Interviewer: The target is the protein component of ribonuclease P from an unclassified Acidobacteriota bacterium: MGLPPSSAGNPLTPADSGARGRTFPREARLVQRGEFDAVYRTGKRRSSSHFTVFFRANELGQSRFGFSIKKALGGAVVRNRIRRRVREIVRCHRTEIPAGWDIVIHPKSSVTRTAFAALTADLLRLLKNV

The starting design is a 72-residue minibinder: QKFSREDLLAAKRLLRPVLEEGDEGQEVAVSRSPEGSLSALIAGDNVYFFFEDNEGEVESYAMSVDELFALQ

The two are predicted to dock like this:
Amino acid sequence: MGLPPSSAGNPLTPADSGARGRTFPREARLVQRGEFDAVYRTGKRRSSSHFTVFFRANELGQSRFGFSIKKALGGAVVRNRIRRRVREIVRCHRTEIPAGWDIVIHPKSSVTRTAFAALTADLLRLLKNV
Amino acid sequence: QKFSREDLLAAKRLLRPVLEEGDEGQEVAVSRSPEGSLSALIAGDNVYFFFEDNEGEVESYAMSVDELFALQ
Repeated sequence: MGLPPSSAGNPLTPADSGARGRTFPREARLVQRGEFDAVYRTGKRRSSSHFTVFFRANELGQSRFGFSIKKALGGAVVRNRIRRRVREIVRCHRTEIPAGWDIVIHPKSSVTRTAFAALTADLLRLLKNV
Repeated sequence: QKFSREDLLAAKRLLRPVLEEGDEGQEVAVSRSPEGSLSALIAGDNVYFFFEDNEGEVESYAMSVDELFALQ
């Protein structure tokens, strides 16, 4: 056993958990199955080579994001990496995305072999046009 | 009411490659009639059907993937 990770090895402190624009707060997340179902039932979606996004207008004054990462994309490690990368795009670009939408993001299999910058451009193109 | 057993069987056939490839959200055209069109997609554990009438109004219906693919 080495020493516990240093404070520098712990990415979260209490002060950092509330920083604006650097976190993906709970109120900006879709979590419950009923929330996903409501979005899917609109039938409104846009697709690209790398993503399908489903969307539904909400009354909240902000957009909320859910992620559906298919098991066919890989094991848990691979899927968690995909989830982290896609969430990072949304987190870093939230001000560029129209407010007032519940959005569910479905990465396609091509995501695992595509550079992060290309995924960012592609996803933002879909999200800016909801 | 907006679609028949034949429509469900068509949806099953059209959605099988989608289910097998895991390409959720890909919409398939199931049928057309003078009253409108029926399409379907898989998302999560459900198949969602969308009937769009000639005025562009859409109604949605859902059933489980398991239920659809259990049809003969």

Where do they meet?

Designer: The complexes are modelled, so every structure and binding outcome is a prediction rather than a measurement. The binder's sheet covers a largely basic site. Its Y48, A43, F50 and S60 gather around target D37, Y40, R41 and G43, while its L41 lies against target R45 and F54. From a binder loop, E27 pairs with target R45, E24 reaches K70 and H106, and the G22 backbone hydrogen-bonds to K70. Each variant is compared with the reference, the best design so far.

Interviewer: Do V30W and F50S make this a better binder?

Designer: No, a worse one is predicted. Binder V30, on the first strand, has no lasting target contact, but F50, on the third, rests against target R41 and G43. The variant cannot be placed reliably. Losing the ring may be responsible, though the two mutations aren't separated.

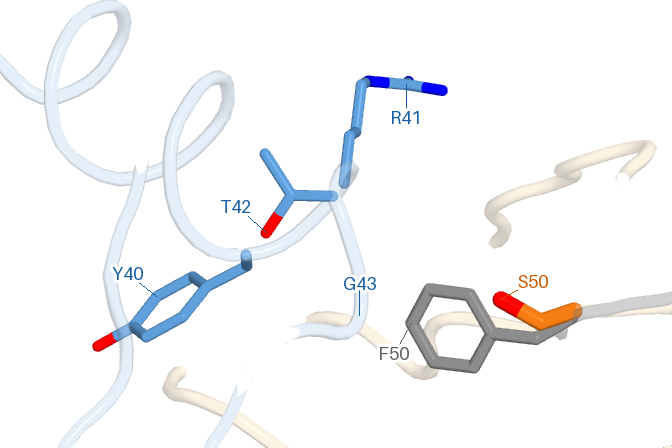
F50S overlaid on the reference pose near target Y40, R41 and G43, with the old side chain gray, the new one orange and target residues blue. Only one of the repeated predictions is pictured each time, with dashes for its possible hydrogen bonds; the description keeps to bonds found in a majority of the models.

Interviewer: Characterise the effect of D23N with F50V.

Designer: Unfavourable: predicted binding suffers. Binder loop residue D23 only grazes target K70 and K108 in the reference, and the variant has no dependable pose. Valine keeps position 50 hydrophobic but may lack phenylalanine's reach.

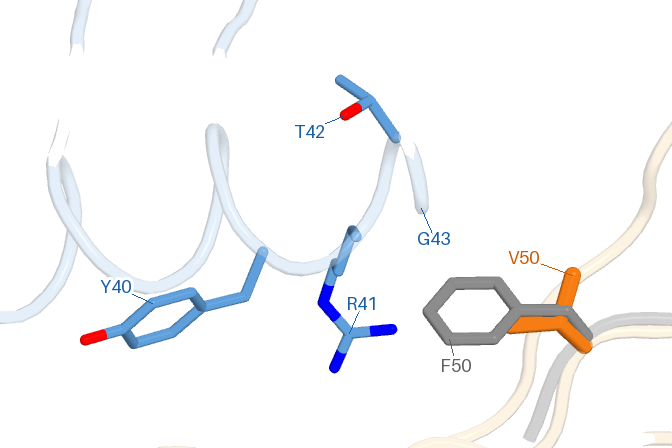
F50V on the reference pose, beside target R41 and G43.

Interviewer: Do D45K and Y48R improve binding?

Designer: No, modelled binding is worse. Binder Y48, on the third strand, hydrogen-bonds to target D37 and lies against Y40 and R41, while loop residue D45 brushes target R33. No convincing complex emerges, perhaps because both mutations put positive charge near target arginines.

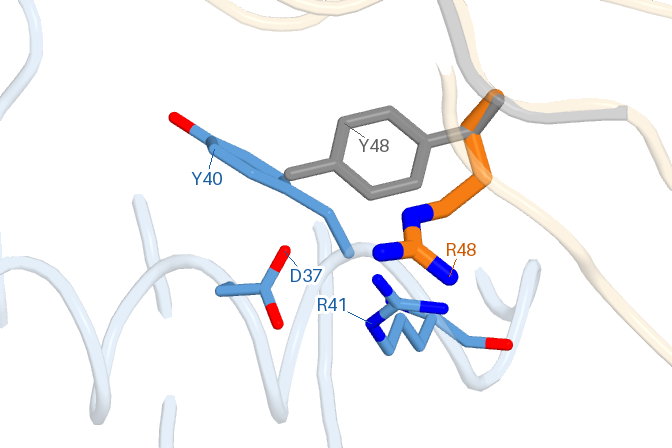
Y48R on the reference pose, with target D37, Y40 and R41.

Interviewer: Does the S60D, A62D variant bind more tightly or more loosely?

Designer: More loosely, by prediction. On the binder's fourth strand, S60 touches target R41 and A62 just reaches it. Aspartates might seem natural partners for arginine, but the variant's placement is uncertain. Aspartate's poor fit in strands could outweigh the attraction.

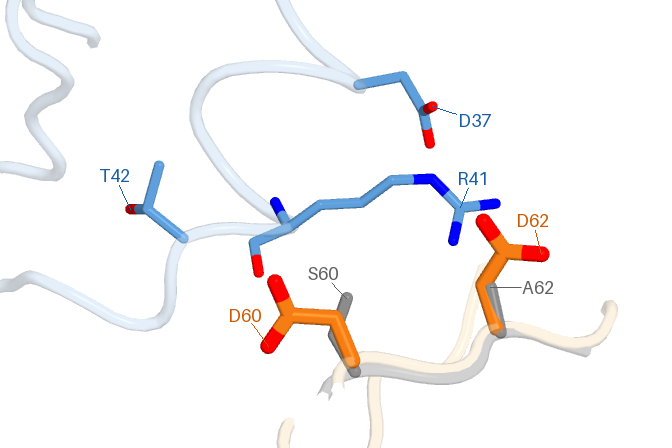
S60D and A62D on the reference pose, near target D37, R41 and T42.

Interviewer: Does S60W alone make a better binder?

Designer: No, a worse one in the model. The small serine sits against target R41, whereas tryptophan leaves no trustworthy pose. I infer that there is too little room for so large a ring.

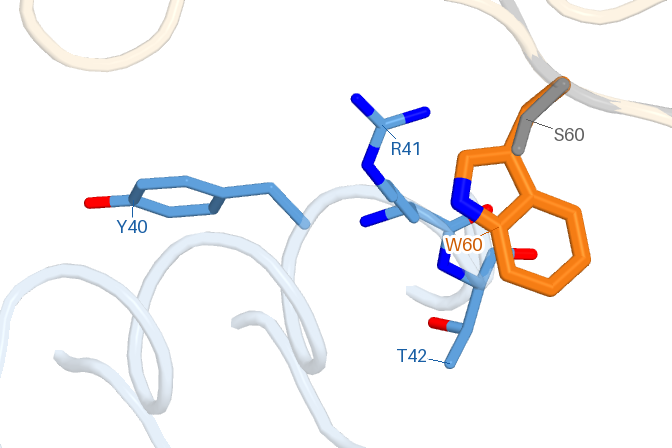
S60W on the reference pose, near target Y40, R41 and T42.

Interviewer: What is the effect of F50S with S60V?

Designer: Unfavourable: computed binding declines. Both original residues touch target R41, and without them the binder finds no clear placement. This again suggests that the F50 ring matters, although valine's share is unknown.

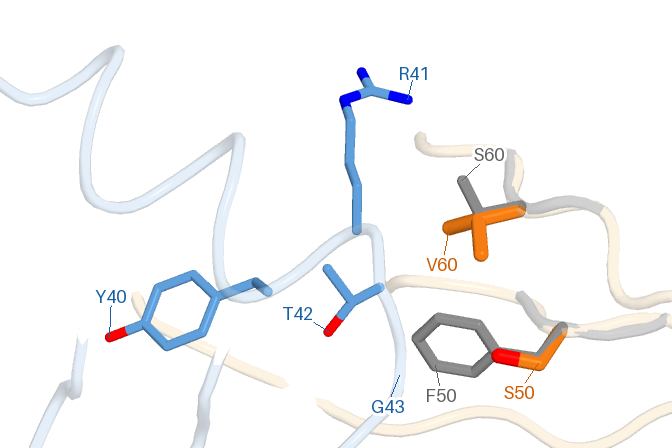
S60V and F50S on the reference pose, beside target R41 and G43.

Interviewer: Does binding go up with N46T and Y48F?

Designer: No, it is predicted to stay about the same, so neither is kept. Binder F48 still lies against target D37, Y40 and R41, without the hydrogen bond to D37. On the same strand, position 46 trades glancing contacts with target R33 and D37 for one with R41. The pose shifts: binder D23 engages target K70 and K71, while G22 and E24 release K70 and E24 loses its hydrogen bond to H106. The ring at 48 seems to matter more than its hydroxyl.

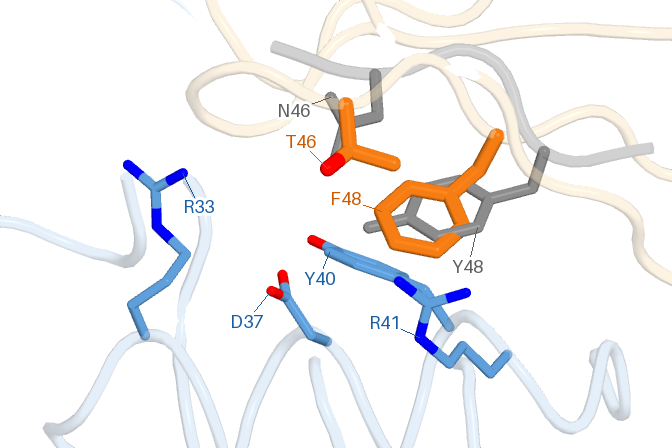
Y48F and N46T with target R33, D37, Y40 and R41.

Interviewer: Is binding tighter or looser with E24T and S60W?

Designer: Looser, the model says. Binder E24 lies along target K70 and hydrogen-bonds to H106, which threonine may be too short to do. The variant has no reliable pose, but S60W does that alone, so E24T cannot be judged.

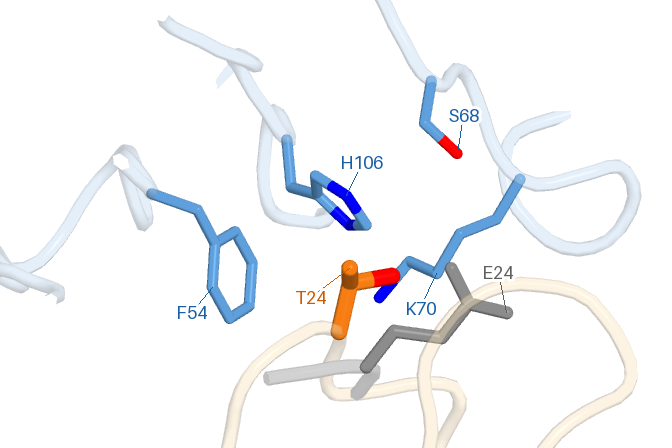
E24T on the reference pose, with target F54, S68, K70 and H106.

Interviewer: Do E27V and Y48G give a better binder?

Designer: No, the prediction is a worse one, with no settled pose. Valine cannot make binder E27's salt bridge to target R45, and glycine offers nothing to cover target Y40 and R41. Either loss could explain it.

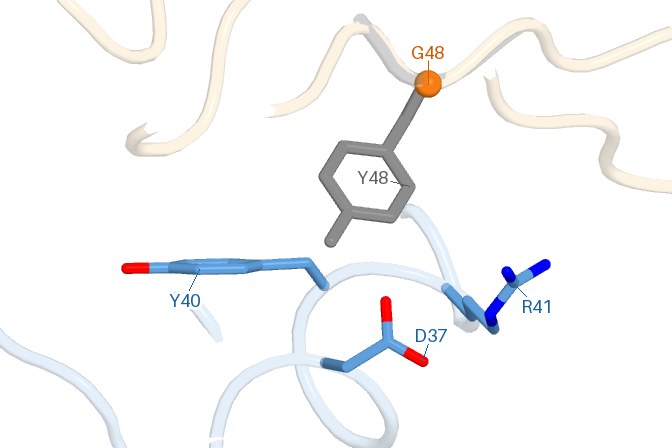
Y48G on the reference pose, near target D37, Y40 and R41.

Interviewer: Characterise F50N with A62H.

Designer: Unfavourable: modelled binding suffers, and the binder's position becomes unclear. A small polar amide probably replaces the ring poorly against target R41 and G43, though histidine at 62 also adds bulk near R41.

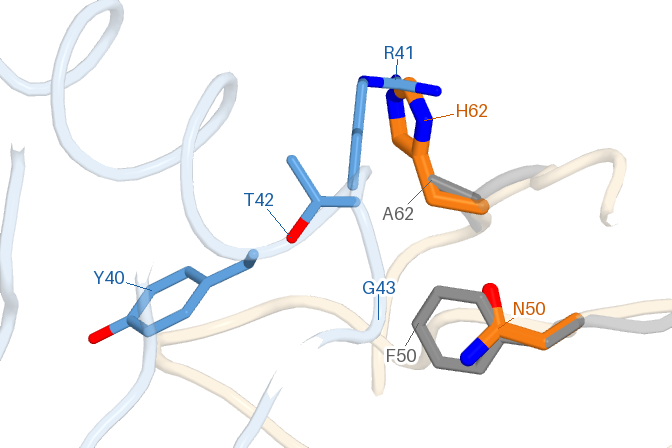
F50N and A62H on the reference pose, beside target R41 and G43.

Interviewer: Does Y48I by itself help binding?

Designer: No, it is expected to bind worse. Tyrosine spans target D37, Y40 and R41, but isoleucine yields no credible complex. Since only the phenylalanine variant holds up among the replacements here, a flat aromatic face seems more important than hydrophobicity alone.

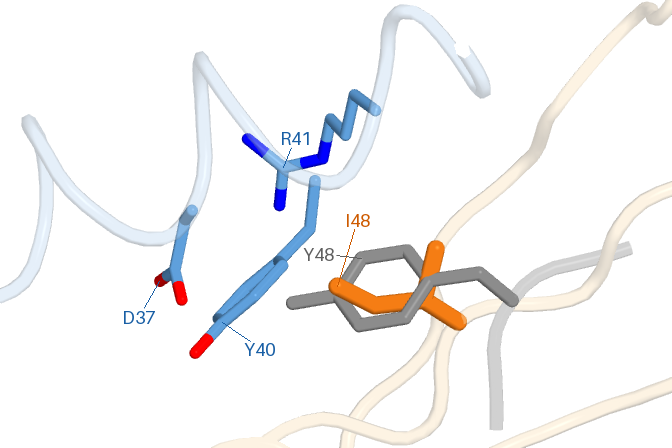
Y48I with target D37, Y40 and R41.

Interviewer: Do E24Q and L41W tighten or loosen binding?

Designer: They loosen it in the prediction, leaving the pose unresolved. Binder L41, on the second strand, fits against target R45 and F54, where tryptophan may be crowded. Glutamine also removes a negative charge beside target K70.

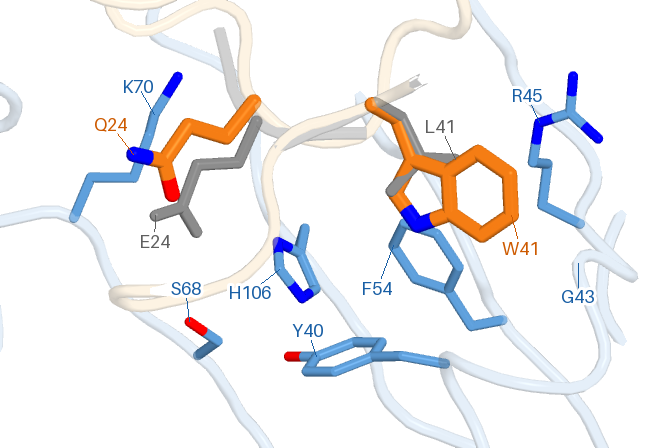
L41W and E24Q on the reference pose, with target R45, F54, K70 and H106.

Interviewer: Do L41M and S60P make a better binder?

Designer: Yes, they are predicted to, and this becomes the reference. Binder M41 keeps target F54 and exchanges R45 for Y40, while P60 stays against R41. Binder N46 gains a hydrogen bond to target D37, and F50 switches from R41 to R45. Flexible methionine may fit better, or proline may restrain the backbone usefully, but neither is isolated.

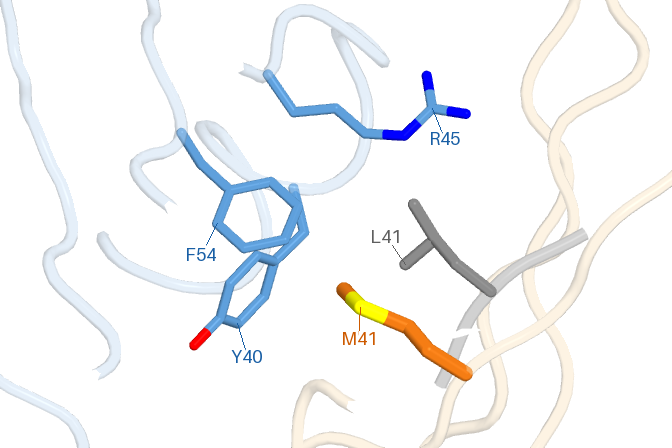
L41M with target Y40, R45 and F54.

Interviewer: How would you characterise G22I with E27W?

Designer: Strongly unfavourable: predicted binding falls sharply, with no dependable pose. Binder E27's salt bridge to target R45 is removed. G22 only skims target K70, K71 and A72, but glycine may permit a loop shape that isoleucine resists.

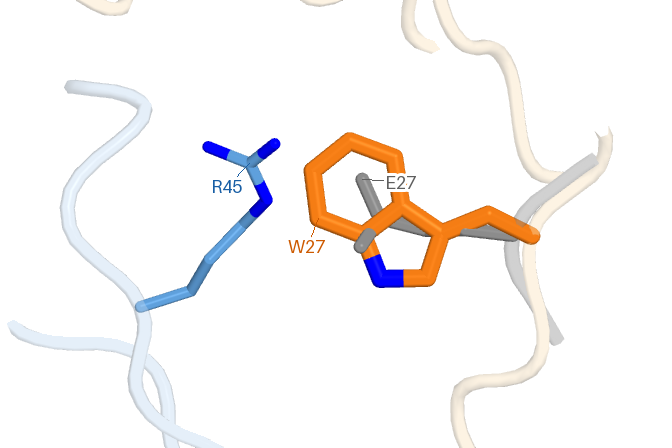
E27W on the reference pose, beside target R45.

Interviewer: Do Q26D and A29L improve binding?

Designer: Yes, computed binding goes up, and both are carried forward. Binder Q26 has no steady partner, whereas D26 forms a salt bridge from the loop to target K70. Position 29, on the first strand, has no lasting target contact either way. The charge pair is the likelier explanation, though leucine could contribute.

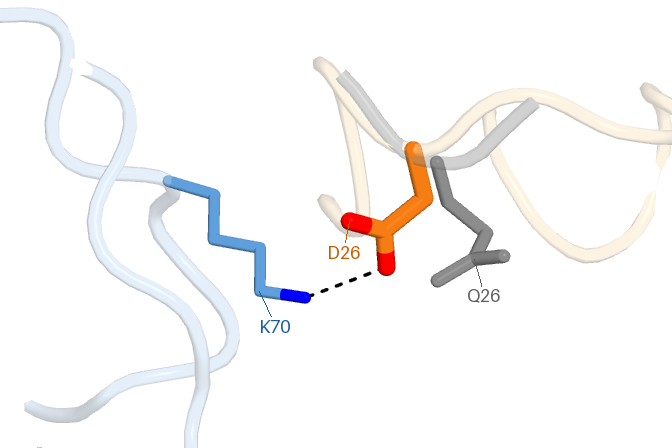
Q26D with target K70.

Interviewer: Does E21A bind more tightly or more loosely than that reference?

Designer: More loosely, as modelled, so E21 stays. Neither side chain at this position in the binder's first helix holds the target, yet binder D23 loses its contact with target K70. The effect may pass through the loop, or reflect weaker attraction to a basic surface.

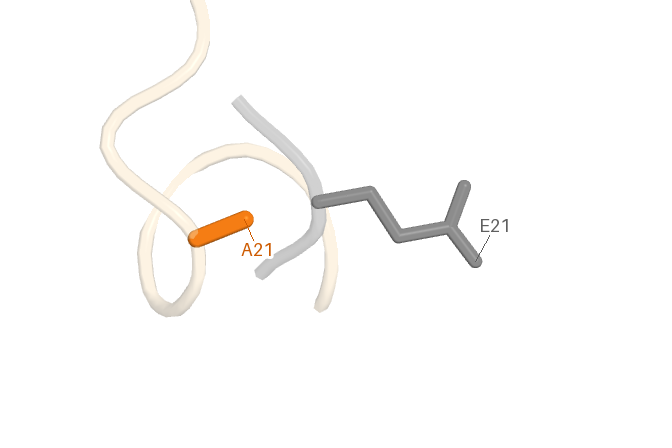
E21A, with no target residue close enough to draw.

Interviewer: Do D7N and G22D make a better binder?

Designer: No, a far worse one is predicted, with no reliable placement. Binder D7, in the first helix, has no steady target contact, and G22 merely brushes target K71. Those contacts explain little, but both variants replacing G22 fare very badly, hinting that the loop needs glycine.

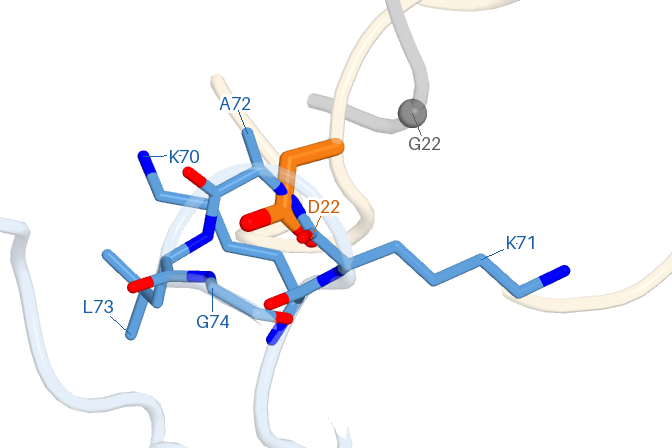
G22D on the reference pose, near target K70, K71 and A72.

Interviewer: Characterise the effect of L19Y.

Designer: Strongly favourable: predicted binding improves greatly, making this the reference. Neither leucine nor tyrosine at this first-helix position keeps contact with the target. Elsewhere, binder M41 gains target H106 and Y48 loses R41. The contacts don't explain so large a gain; an adjustment within the binder is possible.

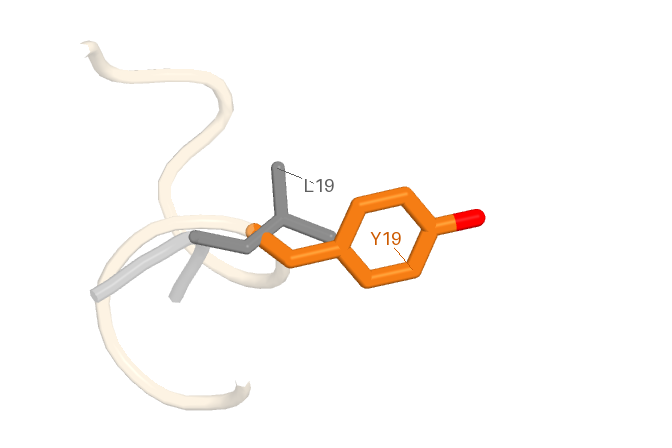
L19Y, with no target residue close enough to draw.

Interviewer: Which design comes out best overall?

Designer: The one carrying L19Y, Q26D, A29L, L41M and S60P, predicted to bind far better than the start: QKFSREDLLAAKRLLRPVYEEGDEGDEVLVSRSPEGSLSAMIAGDNVYFFFEDNEGEVEPYAMSVDELFALQ

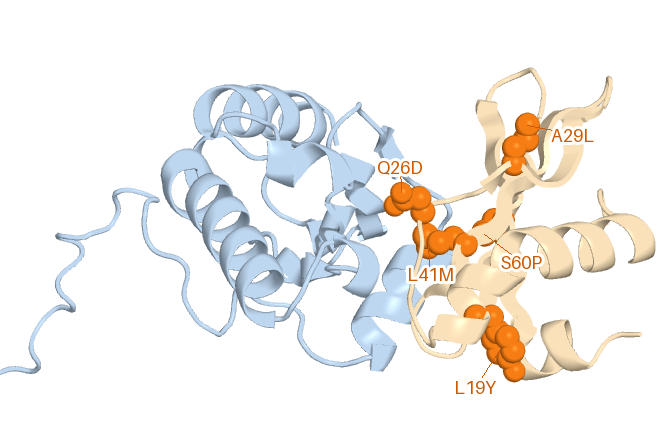
The final complex, with the target pale blue, the binder pale orange and side chains that differ from the start as orange spheres.

Interviewer: What does this target want from a binder?

Designer: The predictions favour aromatic rings at binder positions 48, over target D37 and Y40, and 50, over G43, R45 and F54. They favour flexible M41 against target Y40, F54 and H106, together with compact P60 against R41 to G43.

Around that core, they favour acidic binder residues meeting target bases: D26 with K70, E27 and E52 with R45, and D45 with R33. Hydrogen bonds join binder N46 and Y48 to target D37, D23 to the backbone of K71 and A72, and E24 to S68. Binder Y19 and E21 are preferred despite lacking steady contacts.

They disfavour tryptophan at 60 and a nonaromatic residue at 48. On the less certain evidence of paired mutations, they also argue against removing the ring at 50, placing tryptophan at 41, or replacing G22 or E27.